# Designing a minibinder for protein prenyltransferase alpha subunit repeat-containing protein 1

This site on protein prenyltransferase alpha subunit repeat-containing protein 1 mixes leucines and aromatic rings with charged side chains and polar backbone. A binder has to cover the greasy surface while compensating any polar groups it strips of water.

Target sequence: MESEEAAAAAAQAEEDLLRDFERILHDDPLIDEVGFLHPTQFHSLLVDSTNKSTSQYFWCVDHKLAISSSILPDLYRAARRAHSNATLNPSSSPSASDAALIMTHSKALLILCPDLLTAWNSRKMVLSTNYNLSHLKDELRLCALILSYSPKNESTWSHRRWVIKNLAQHLQDMPELIDKESLLVKDMAEKSKMNYRAWRHRCWLIPYMKTKQMS

Starting minibinder, 92 residues: MRPRVYASRRLARLIIDYALRRSPPENDERIARASIENARAAADRDQQLDAIEELAEAFSGSIRRRALRLLERLRREGRDPTDDDFEDFYRG

Modelled complex:
């Protein structure tokens, strides 16, 4: 009885952390950097009790998000559980509410663990069922966020290429997209030493650059 | 999953500056030591050196001199930092 009550309380605490994390991500879609801070350094941020964007474990200022590393295992367990529950009855045509849950929980999960292919694949399933150019552009934003702290993560680069391929089939502003993508790759290659994945992505873009210039 | 530590150079500087703006100068040593603990916990040598460099750039005086001395030594010797290197920062 005591161990079952302790397990239930731990699971609830984990789910409360996930709810806070997902609320922050929802409330600020312009977050463009994430950091995972040692708890001692995170504590130095807790000096302003009137800042609504700061809590015991999350700090969000100027579109930058810092998370205390102390909660990462708990947060991951909750995100993994929520994502698994959302995909429990897989379908090629999920309902709108199921699709929203999949996208919400996989976003949190991938920020914590960008190598998890099942989460990337669940996003592809949702996006493939209902093509929405705005949602595909949101995918580029998610990839850029993850690459800001994991610039060599191949799963993220691969998903980004999948997104660009799908955008190229439907987007009128392809030259602008390719220009922005070239700048991102250049920035990643300059800031991350020996980033062969950024270089490979640049090579992958070349056919799109030549087609753009010829048209 | 093991807790990891990471912050980009921009984020690391913003975090230190945020703390310094909201704390009296008497807390500078404590804030600097917190930044050193974050550098110690970073995932690889390049991230550790980046964190120490941002610490040096954010401070002046003794804290800056200690951070620069540590950074110069680690760059010259070309090895991974050890716990003794970070403890040397505390000793002054």
């Amino acid at each position: 009885m005591e161990s079952e009550e302790a397990a239930a309380a731990a699971a609830q605490a984990e789910e409360d952390l996930l709810r806070d994390f997902e609320r922050i991500l929802h409330d600020d879609p312009l977050i463009d950097e994430v950091g995972f801070l040692h708890p001692t350094q995170f504590h130095s941020l807790l000096v302003d009790s009137t800042n609504k964007s700061t809590s015991q474990y999350f700090w969000c200022v100027d579109h930058k998000l810092a998370i205390s590393s102390s909660i990462l295992p708990d947060l991951y367990r909750a995100a993994r559980r929520a994502h698994s529950n959302a995909t429990l009855n897989p379908s090629s045509s999920p309902s709108a509410s199921d699709a929203a849950l999949i996208m919400t929980h996989s976003k949190a999960l991938l920020i914590l663990c960008p190598d998890l292919l099942t989460a990337w694949n669940s996003r592809k399933m949702v996006l493939s069922t209902n093509y929405n150019l705005s949602h595909l552009k949101d995918e580029l934003r998610l990839c850029a966020l993850i690459l800001s702290y994991s610039p060599k993560n191949e799963s993220t680069w691969s998903h980004r290429r999948w997104v660009i391929k799908n955008l190229a089939q439907h987007l009128q502003d392809m030259p602008e997209l390719i220009d922005k993508e070239s700048l991102l790759v250049k920035d990643m290659a300059e800031k991350s030493k020996m980033n062969y994945r950024a270089w490979r992505h640049r090579c992958w873009l070349i056919p799109y650059m030549k087609t753009k210039q010829m048209s | 999953m093991r807790p990891r530590v990471y912050a980009s150079r921009r984020l690391a500087r913003l975090i230190i500056d945020y703390a310094l703006r909201r704390s009296p100068p008497e807390n500078d040593e404590r804030i600097a030591r917190a930044s050193i603990e974050n550098a110690r916990a970073a995932a690889d040598r390049d991230q550790q050196l980046d964190a120490i460099e941002e610490l040096a750039e954010a401070f002046s005086g003794s804290i800056r001199r200690r951070a620069l001395r540590l950074l110069e030594r680690l760059r010259r010797e070309g090895r991974d930092p050890t716990d003794d290197d970070f403890e040397d920062f505390y000793r002054g």

All structures and binding outcomes here are computed predictions, and none has been measured. Each variant is built from and compared with the parent, the best design so far, and its replacements carry forward only if it becomes the new parent. Residues belong to the binder unless marked as the target's.

1. Lysine goes in place of Ser8, which hydrogen-bonds to target Glu33, and tyrosine in place of Asn38, which hydrogen-bonds to the target's Gln41 and His38 backbone. The predicted effect is affinity-reducing. Lys8 only grazes the target, Tyr38 rests on target Leu37, and the binder shifts, breaking the backbone bond between Tyr6 and target Phe36. The lost hydrogen bonds probably matter.

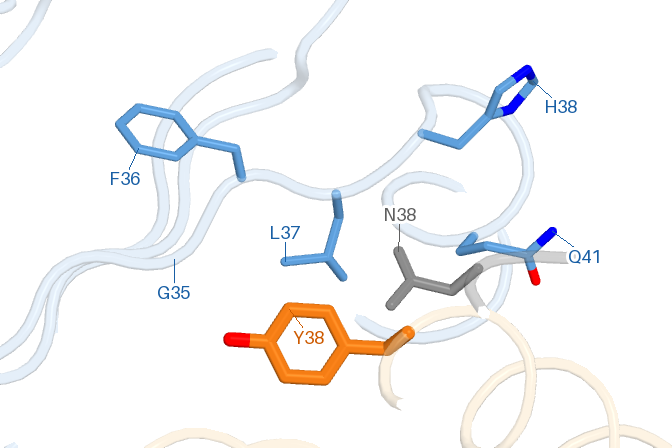
Tyrosine (orange) in place of Asn38 (gray), with target Leu37, His38 and Gln41 in blue. Only one of the repeated predictions is pictured each time, with dashes for its possible hydrogen bonds; some don't hold up in repeat predictions, and the text doesn't count them.

2. Asparagine goes in place of Arg22, a first-helix residue that touches target Val47 and forms a salt bridge with target Asp48. Following this replacement, predicted binding is enhanced, and the variant becomes the parent. Asn22 keeps only the Val47 contact, so the contacts do not explain the gain.

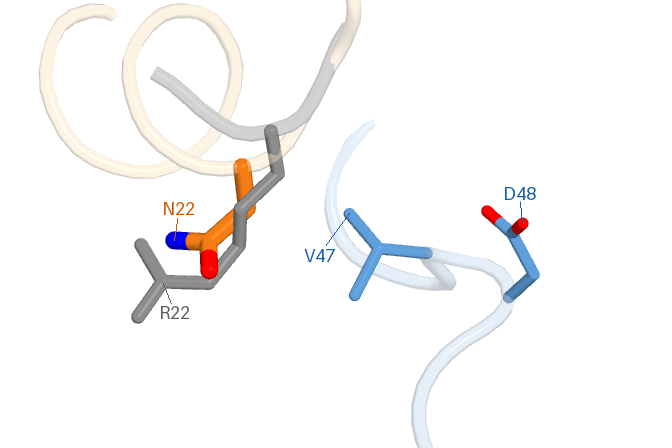
Asparagine in place of Arg22, with target Val47 and Asp48.

3. Phenylalanines go in place of Leu11, which lies against target Lys64, and Ile15, which nestles among target Leu37, Gln41, Leu45 and Trp59. Leucine in place of Ser35 and isoleucine in place of Asn38 change hydrogen-bond partners of target Gln41 and His38, respectively. Compared with the parent, the set is predicted to reduce affinity greatly. No reliable bound arrangement emerges, and no single replacement can be blamed.

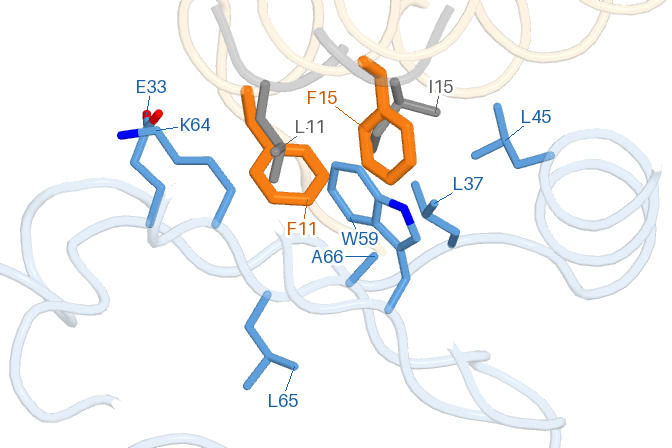
Phenylalanines in place of Leu11 and Ile15, with target Leu37, Leu45, Trp59 and Lys64.

4. Leucine goes in place of Ser8, a loop residue that in this parent brushes target Glu33 and Ser148. Checked in silico, it looks like a large downgrade. The binder cannot be placed with confidence, suggesting that this position needs a small or polar side chain.

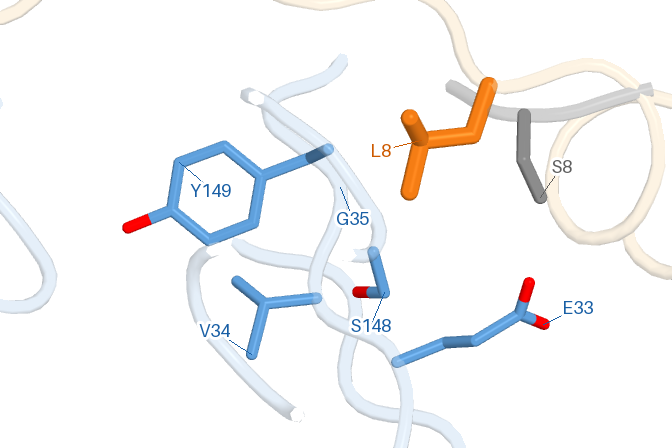
Leucine in place of Ser8, with target Glu33, Ser148 and Tyr149.

5. Tyrosines go in place of Arg4 (on target Phe36 and Tyr149), Leu11 (on target Lys64) and Asn38 (on target His38 and Gln41), with asparagine in place of Tyr18 (on target Leu45 and Trp59). The prediction is strongly affinity-reducing. The modelled placement is too uncertain to interpret, though removing a ring from a hydrophobic patch could contribute.

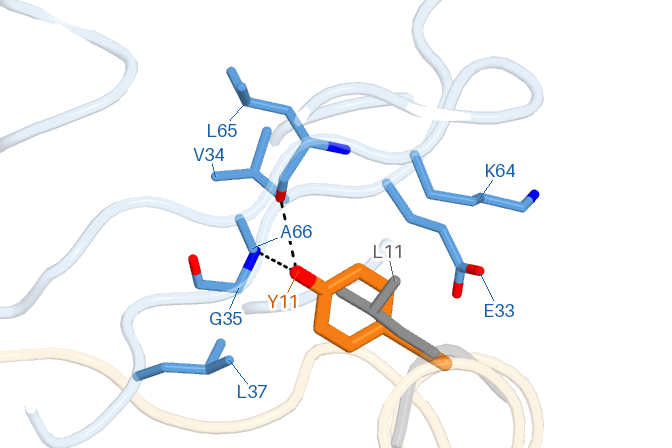
Tyrosine in place of Leu11, with target Glu33, Leu37 and Lys64.

6. Tryptophan goes in place of Tyr6, a loop residue that pairs backbones with target Phe36, hydrogen-bonds to the target's Ser148 backbone and leans on target Tyr149. Following the change, computed binding is essentially unaltered, and the parent stays. Trp6 keeps the backbone pairing and the Tyr149 contact, and its packing against Ser148 may offset the lost hydrogen bond.

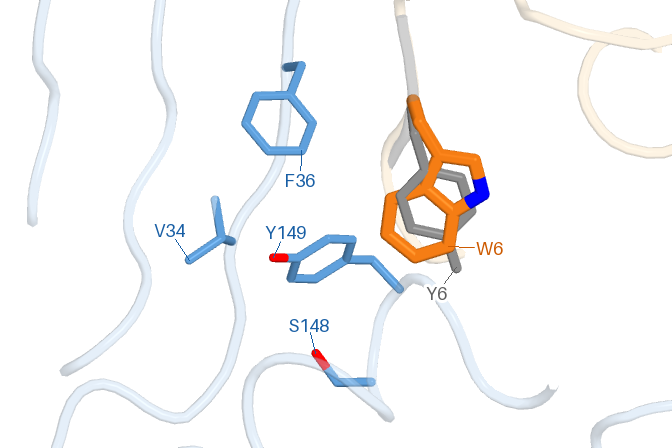
Tryptophan in place of Tyr6, with target Phe36, Ser148 and Tyr149.

7. Leucine goes in place of Ile16, which has no lasting target contact, and alanine in place of Ser35, which hydrogen-bonds to target Gln41 from the second helix. The pair is predicted to enhance affinity over the parent and is carried forward. Both new residues merely skim Gln41. The serine's bond appears dispensable, but the source of the gain is unclear.

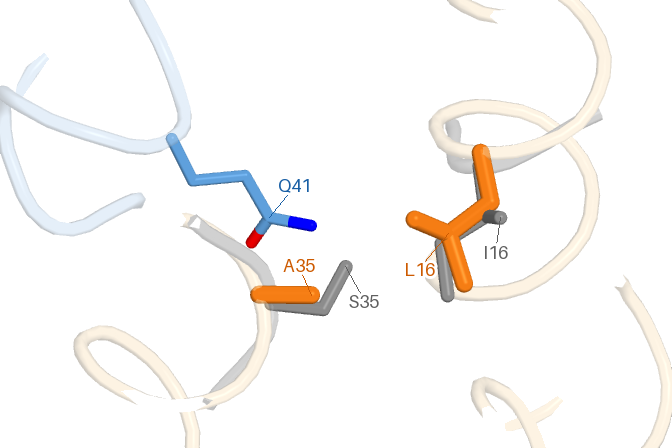
Alanine in place of Ser35 and leucine in place of Ile16, with target Gln41.

8. Aspartate goes in place of Tyr6, the partner of target Phe36, Ser148 and Tyr149, and glycine in place of Ala34, which sits on target Thr40 and Gln41. Methionine goes in place of Glu37, which grazes target His38, and serine in place of Asp46, off the interface. In silico, this looks like a large downgrade. Met37 settles on His38, but Gly34 makes little contact, and Asp6 and Ser46 make none that lasts. Losing the ring and backbone pairing at position 6 is a plausible cause, though not isolated.

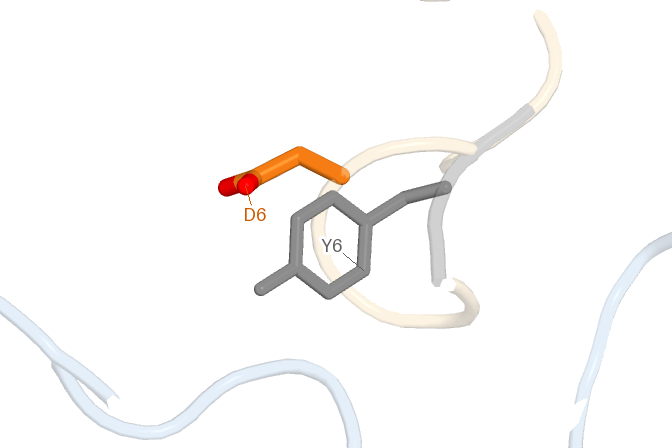
Aspartate in place of Tyr6, with the old binder overlaid on the new pose.

9. Glutamate goes in place of Ala34, on target Thr40 and Gln41. This replacement is modelled as affinity-reducing. Glu34 makes hydrogen bonds to target Thr40 and Ser44, yet Pro3, Arg4 and Tyr18 lose contacts elsewhere. Accommodating a longer, charged side chain may cost more than the local bonds repay.

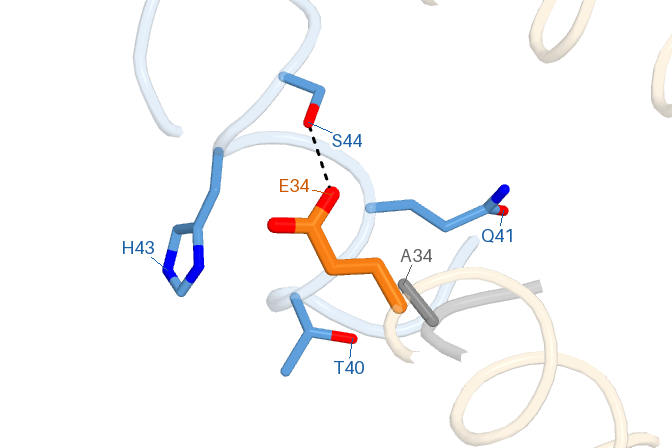
Glutamate in place of Ala34, with target Thr40, Gln41 and Ser44.

10. Proline goes in place of Arg2, which has no stable target partner, and alanine in place of Ile15, amid target Leu37, Gln41, Leu45 and Trp59. Following these replacements, predicted binding is greatly reduced. Pro2 brushes target Tyr76, Ala15 no longer reaches Leu37 or Trp59, and the binder shifts. Alanine probably leaves this hydrophobic pocket underfilled.

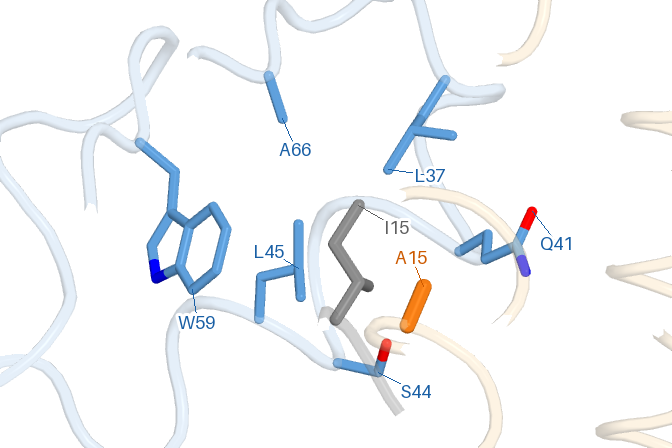
Alanine in place of Ile15, with target Leu37, Gln41, Leu45 and Trp59.

11. Glycine goes in place of Met1, proline in place of Arg2 and leucine in place of Ala12, none of which steadily touches the target in this parent. Glycine also goes in place of Ala34, on target Thr40 and Gln41. Compared with the parent, the variant is predicted to enhance affinity, and it takes over. Pro2 lies against target Leu72, Pro73 and Tyr76, and Pro3 moves onto target Phe36, Leu72 and Leu112, while the other new residues touch only lightly. A stiff proline pair may suit this nonpolar patch, although no replacement is tested alone.

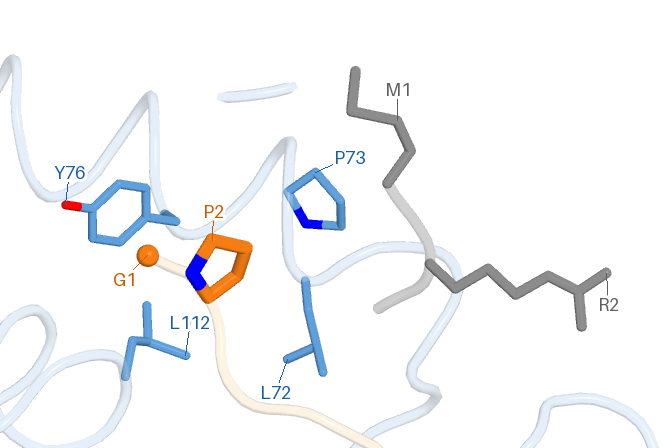
Proline in place of Arg2 and glycine in place of Met1, with target Leu72, Pro73, Tyr76 and Leu112 and the old binder overlaid on the new pose.

12. Threonine in place of Val5, glutamine in place of Leu16 and phenylalanine in place of Arg30 alter residues that only graze the target. Alanine goes in place of Asn38, hydrogen-bonded to target His38 and Gln41. Checked computationally, this looks like a downgrade. Thr5 and Gln16 remain peripheral, Phe30 covers target His43 and Ser44, and Ala38 retains only packing against Gln41. The missing asparagine bonds are a likely cause.

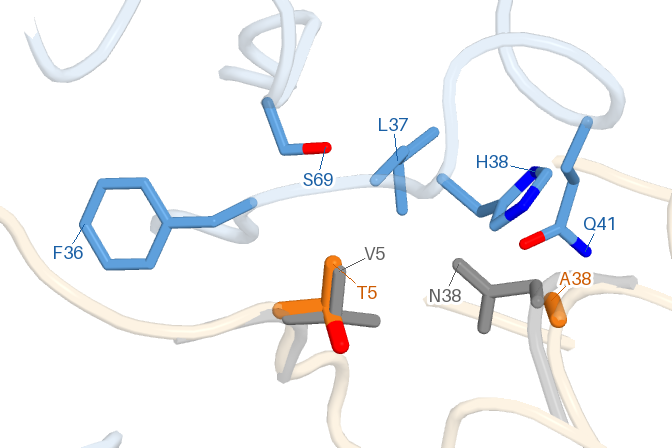
Alanine in place of Asn38 and threonine in place of Val5, with target Phe36, His38 and Gln41.

13. Valine goes in place of Leu12, which skims target Leu37 and Gln41, and phenylalanine in place of Ile15, in the pocket beside target Trp59. The pair is computed to be strongly affinity-reducing. Val12 loses contact, and Phe15 additionally reaches target Phe42 and Ala66, but Pro2 leaves its patch. The ring may be too bulky for the rest of the binder to seat well.

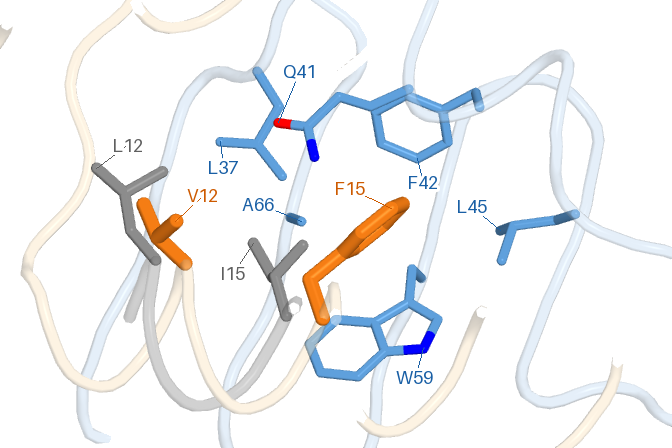
Phenylalanine in place of Ile15 and valine in place of Leu12, with target Leu37, Phe42, Leu45 and Trp59.

14. Methionine goes in place of Gly1, which brushes target Tyr76, Leu112 and Cys113. After this replacement, expected binding is about the same, and the parent stays. Met1 touches the same residues just as lightly, so a side chain at the chain's tip seems to add little.

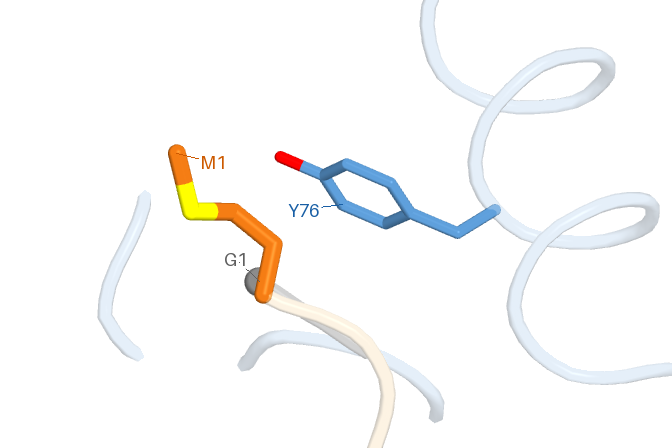
Methionine in place of Gly1, with target Tyr76.

15. Tyrosine goes in place of Val5, loosely beside target Phe36, Leu37, His38 and Ser69, and phenylalanine in place of Ile15, against target Leu37, Gln41, Leu45 and Trp59. Relative to the parent, these are predicted to reduce affinity sharply. Tyr5 rests on Leu37 and Phe15 again broadens its contacts, but Ala19 and Asn22 lose target Ser44 and Val47. Every variant carrying Phe15 fares far worse, which suggests a size limit, although it never appears alone.

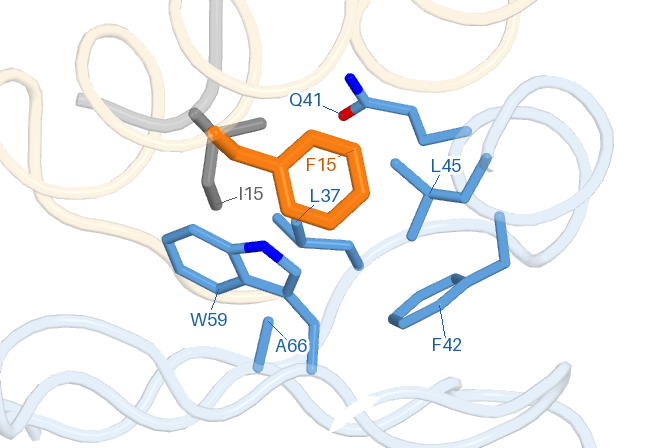
Phenylalanine in place of Ile15, with target Phe42, Leu45, Trp59 and Ala66.

16. Isoleucine goes in place of Pro2, on target Leu72, Pro73 and Tyr76. Aspartate in place of Arg4, threonine in place of Leu16 and phenylalanine in place of Arg30 change residues with only glancing contacts. In silico, this looks like a wash, and the parent stays. Ile2 covers the same patch, Phe30 meets target His43, and Asp4 and Thr16 remain marginal. Nonpolar coverage at position 2 may therefore matter more than proline's rigidity.

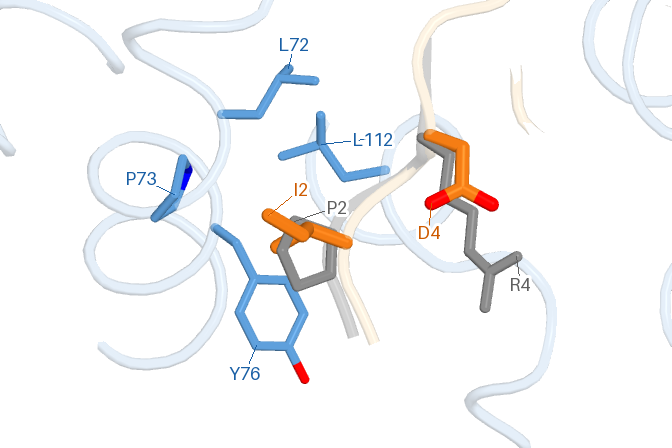
Isoleucine in place of Pro2 and aspartate in place of Arg4, with target Leu72, Pro73 and Tyr76.

17. Glutamate goes in place of Arg10, salt-bridged to target Glu33 but near the like-charged target Lys64, and phenylalanine in place of Leu11, which touches both. Histidine goes in place of Asn38, bonded to target His38 and Gln41, and alanine in place of Glu54, off the interface. The prediction is affinity-neutral, so the parent stays. Glu10 and Ala54 make no lasting contact, while Phe11 spreads across the target's strands, perhaps offsetting the lost salt bridge. The new histidine keeps the bond to the target's His38 backbone, which may be why it is tolerated.

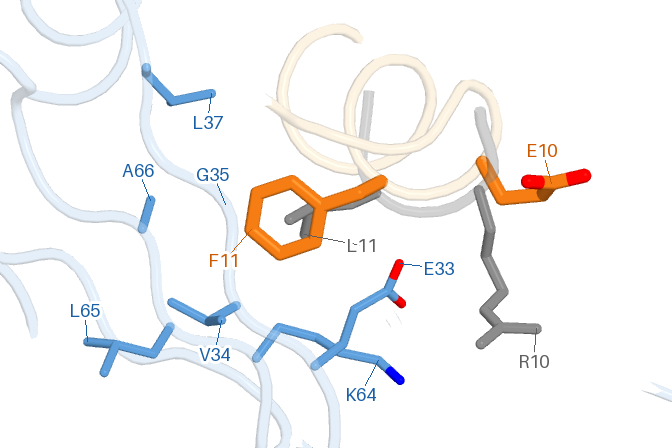
Phenylalanine in place of Leu11 and glutamate in place of Arg10, with target Glu33, Val34, Lys64 and Ala66.

18. Leucine goes in place of Gly1, lightly touching target Tyr76, Leu112 and Cys113. Following the change, modelled binding is essentially unaltered, and the parent stays. Leu1 is just as peripheral. Val5 gains contact with target His38 while Pro2 loses target Pro73 and Tyr76, changes that may cancel.

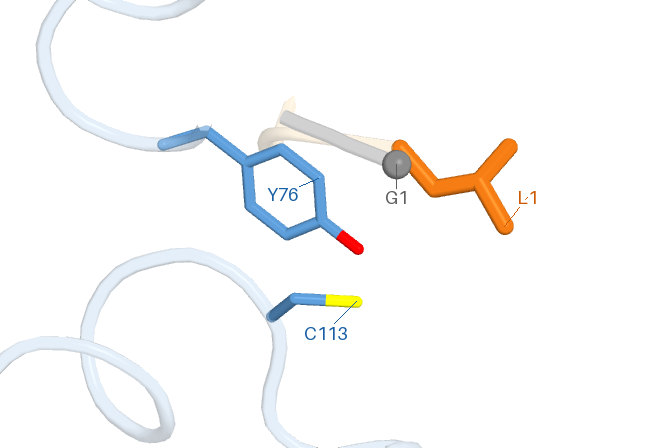
Leucine in place of Gly1, with target Tyr76 and Cys113.

The best design is variant 11, predicted to bind far better than the start, with a confidently modelled interface. It carries Asn22 from variant 2, Leu16 and Ala35 from variant 7, and its own Gly1, Pro2, Leu12 and Gly34.

Final sequence: GPPRVYASRRLLRLILDYALRNSPPENDERIARGAIENARAAADRDQQLDAIEELAEAFSGSIRRRALRLLERLRREGRDPTDDDFEDFYRG

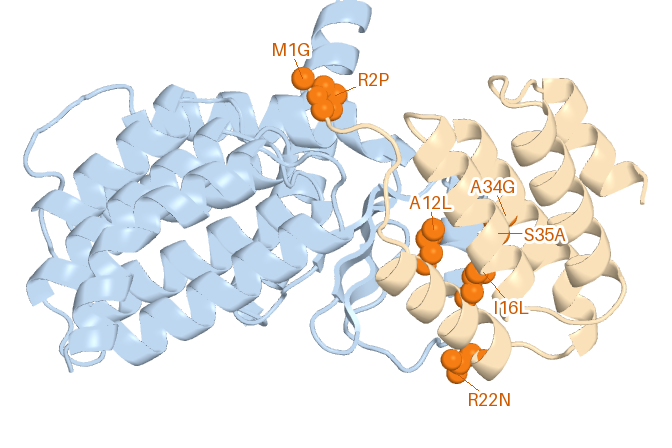
The final complex, with the target in pale blue, the binder in pale orange and side chains that differ from the start as orange spheres.

In the binder's opening loop, the predictions favor nonpolar residues at positions 2 and 3, against the patch around target Leu72. They favor an aromatic residue at 6, with its backbone paired to target Phe36, and a small polar serine at 8, beside target Glu33. Position 1 is permissive.

On the first helix, they favor a medium-sized aliphatic residue, isoleucine, at 15, among target Leu37, Leu45 and Trp59. It is flanked by a hydrophobic residue at 11 and by Tyr18, and asparagine is preferred to arginine at 22. On the second helix, they favor small residues at 34 and 35, and a side chain at 38 that can hydrogen-bond to the target's His38 backbone.

The predictions argue against leucine at 8 and glutamate at 34. With less certainty, because these come alongside other replacements, they also argue against aspartate at 6, lysine at 8, alanine or phenylalanine at 15, and alanine, isoleucine or tyrosine at 38. Extra contacts at one position are worth having only if the rest of the binder stays well seated.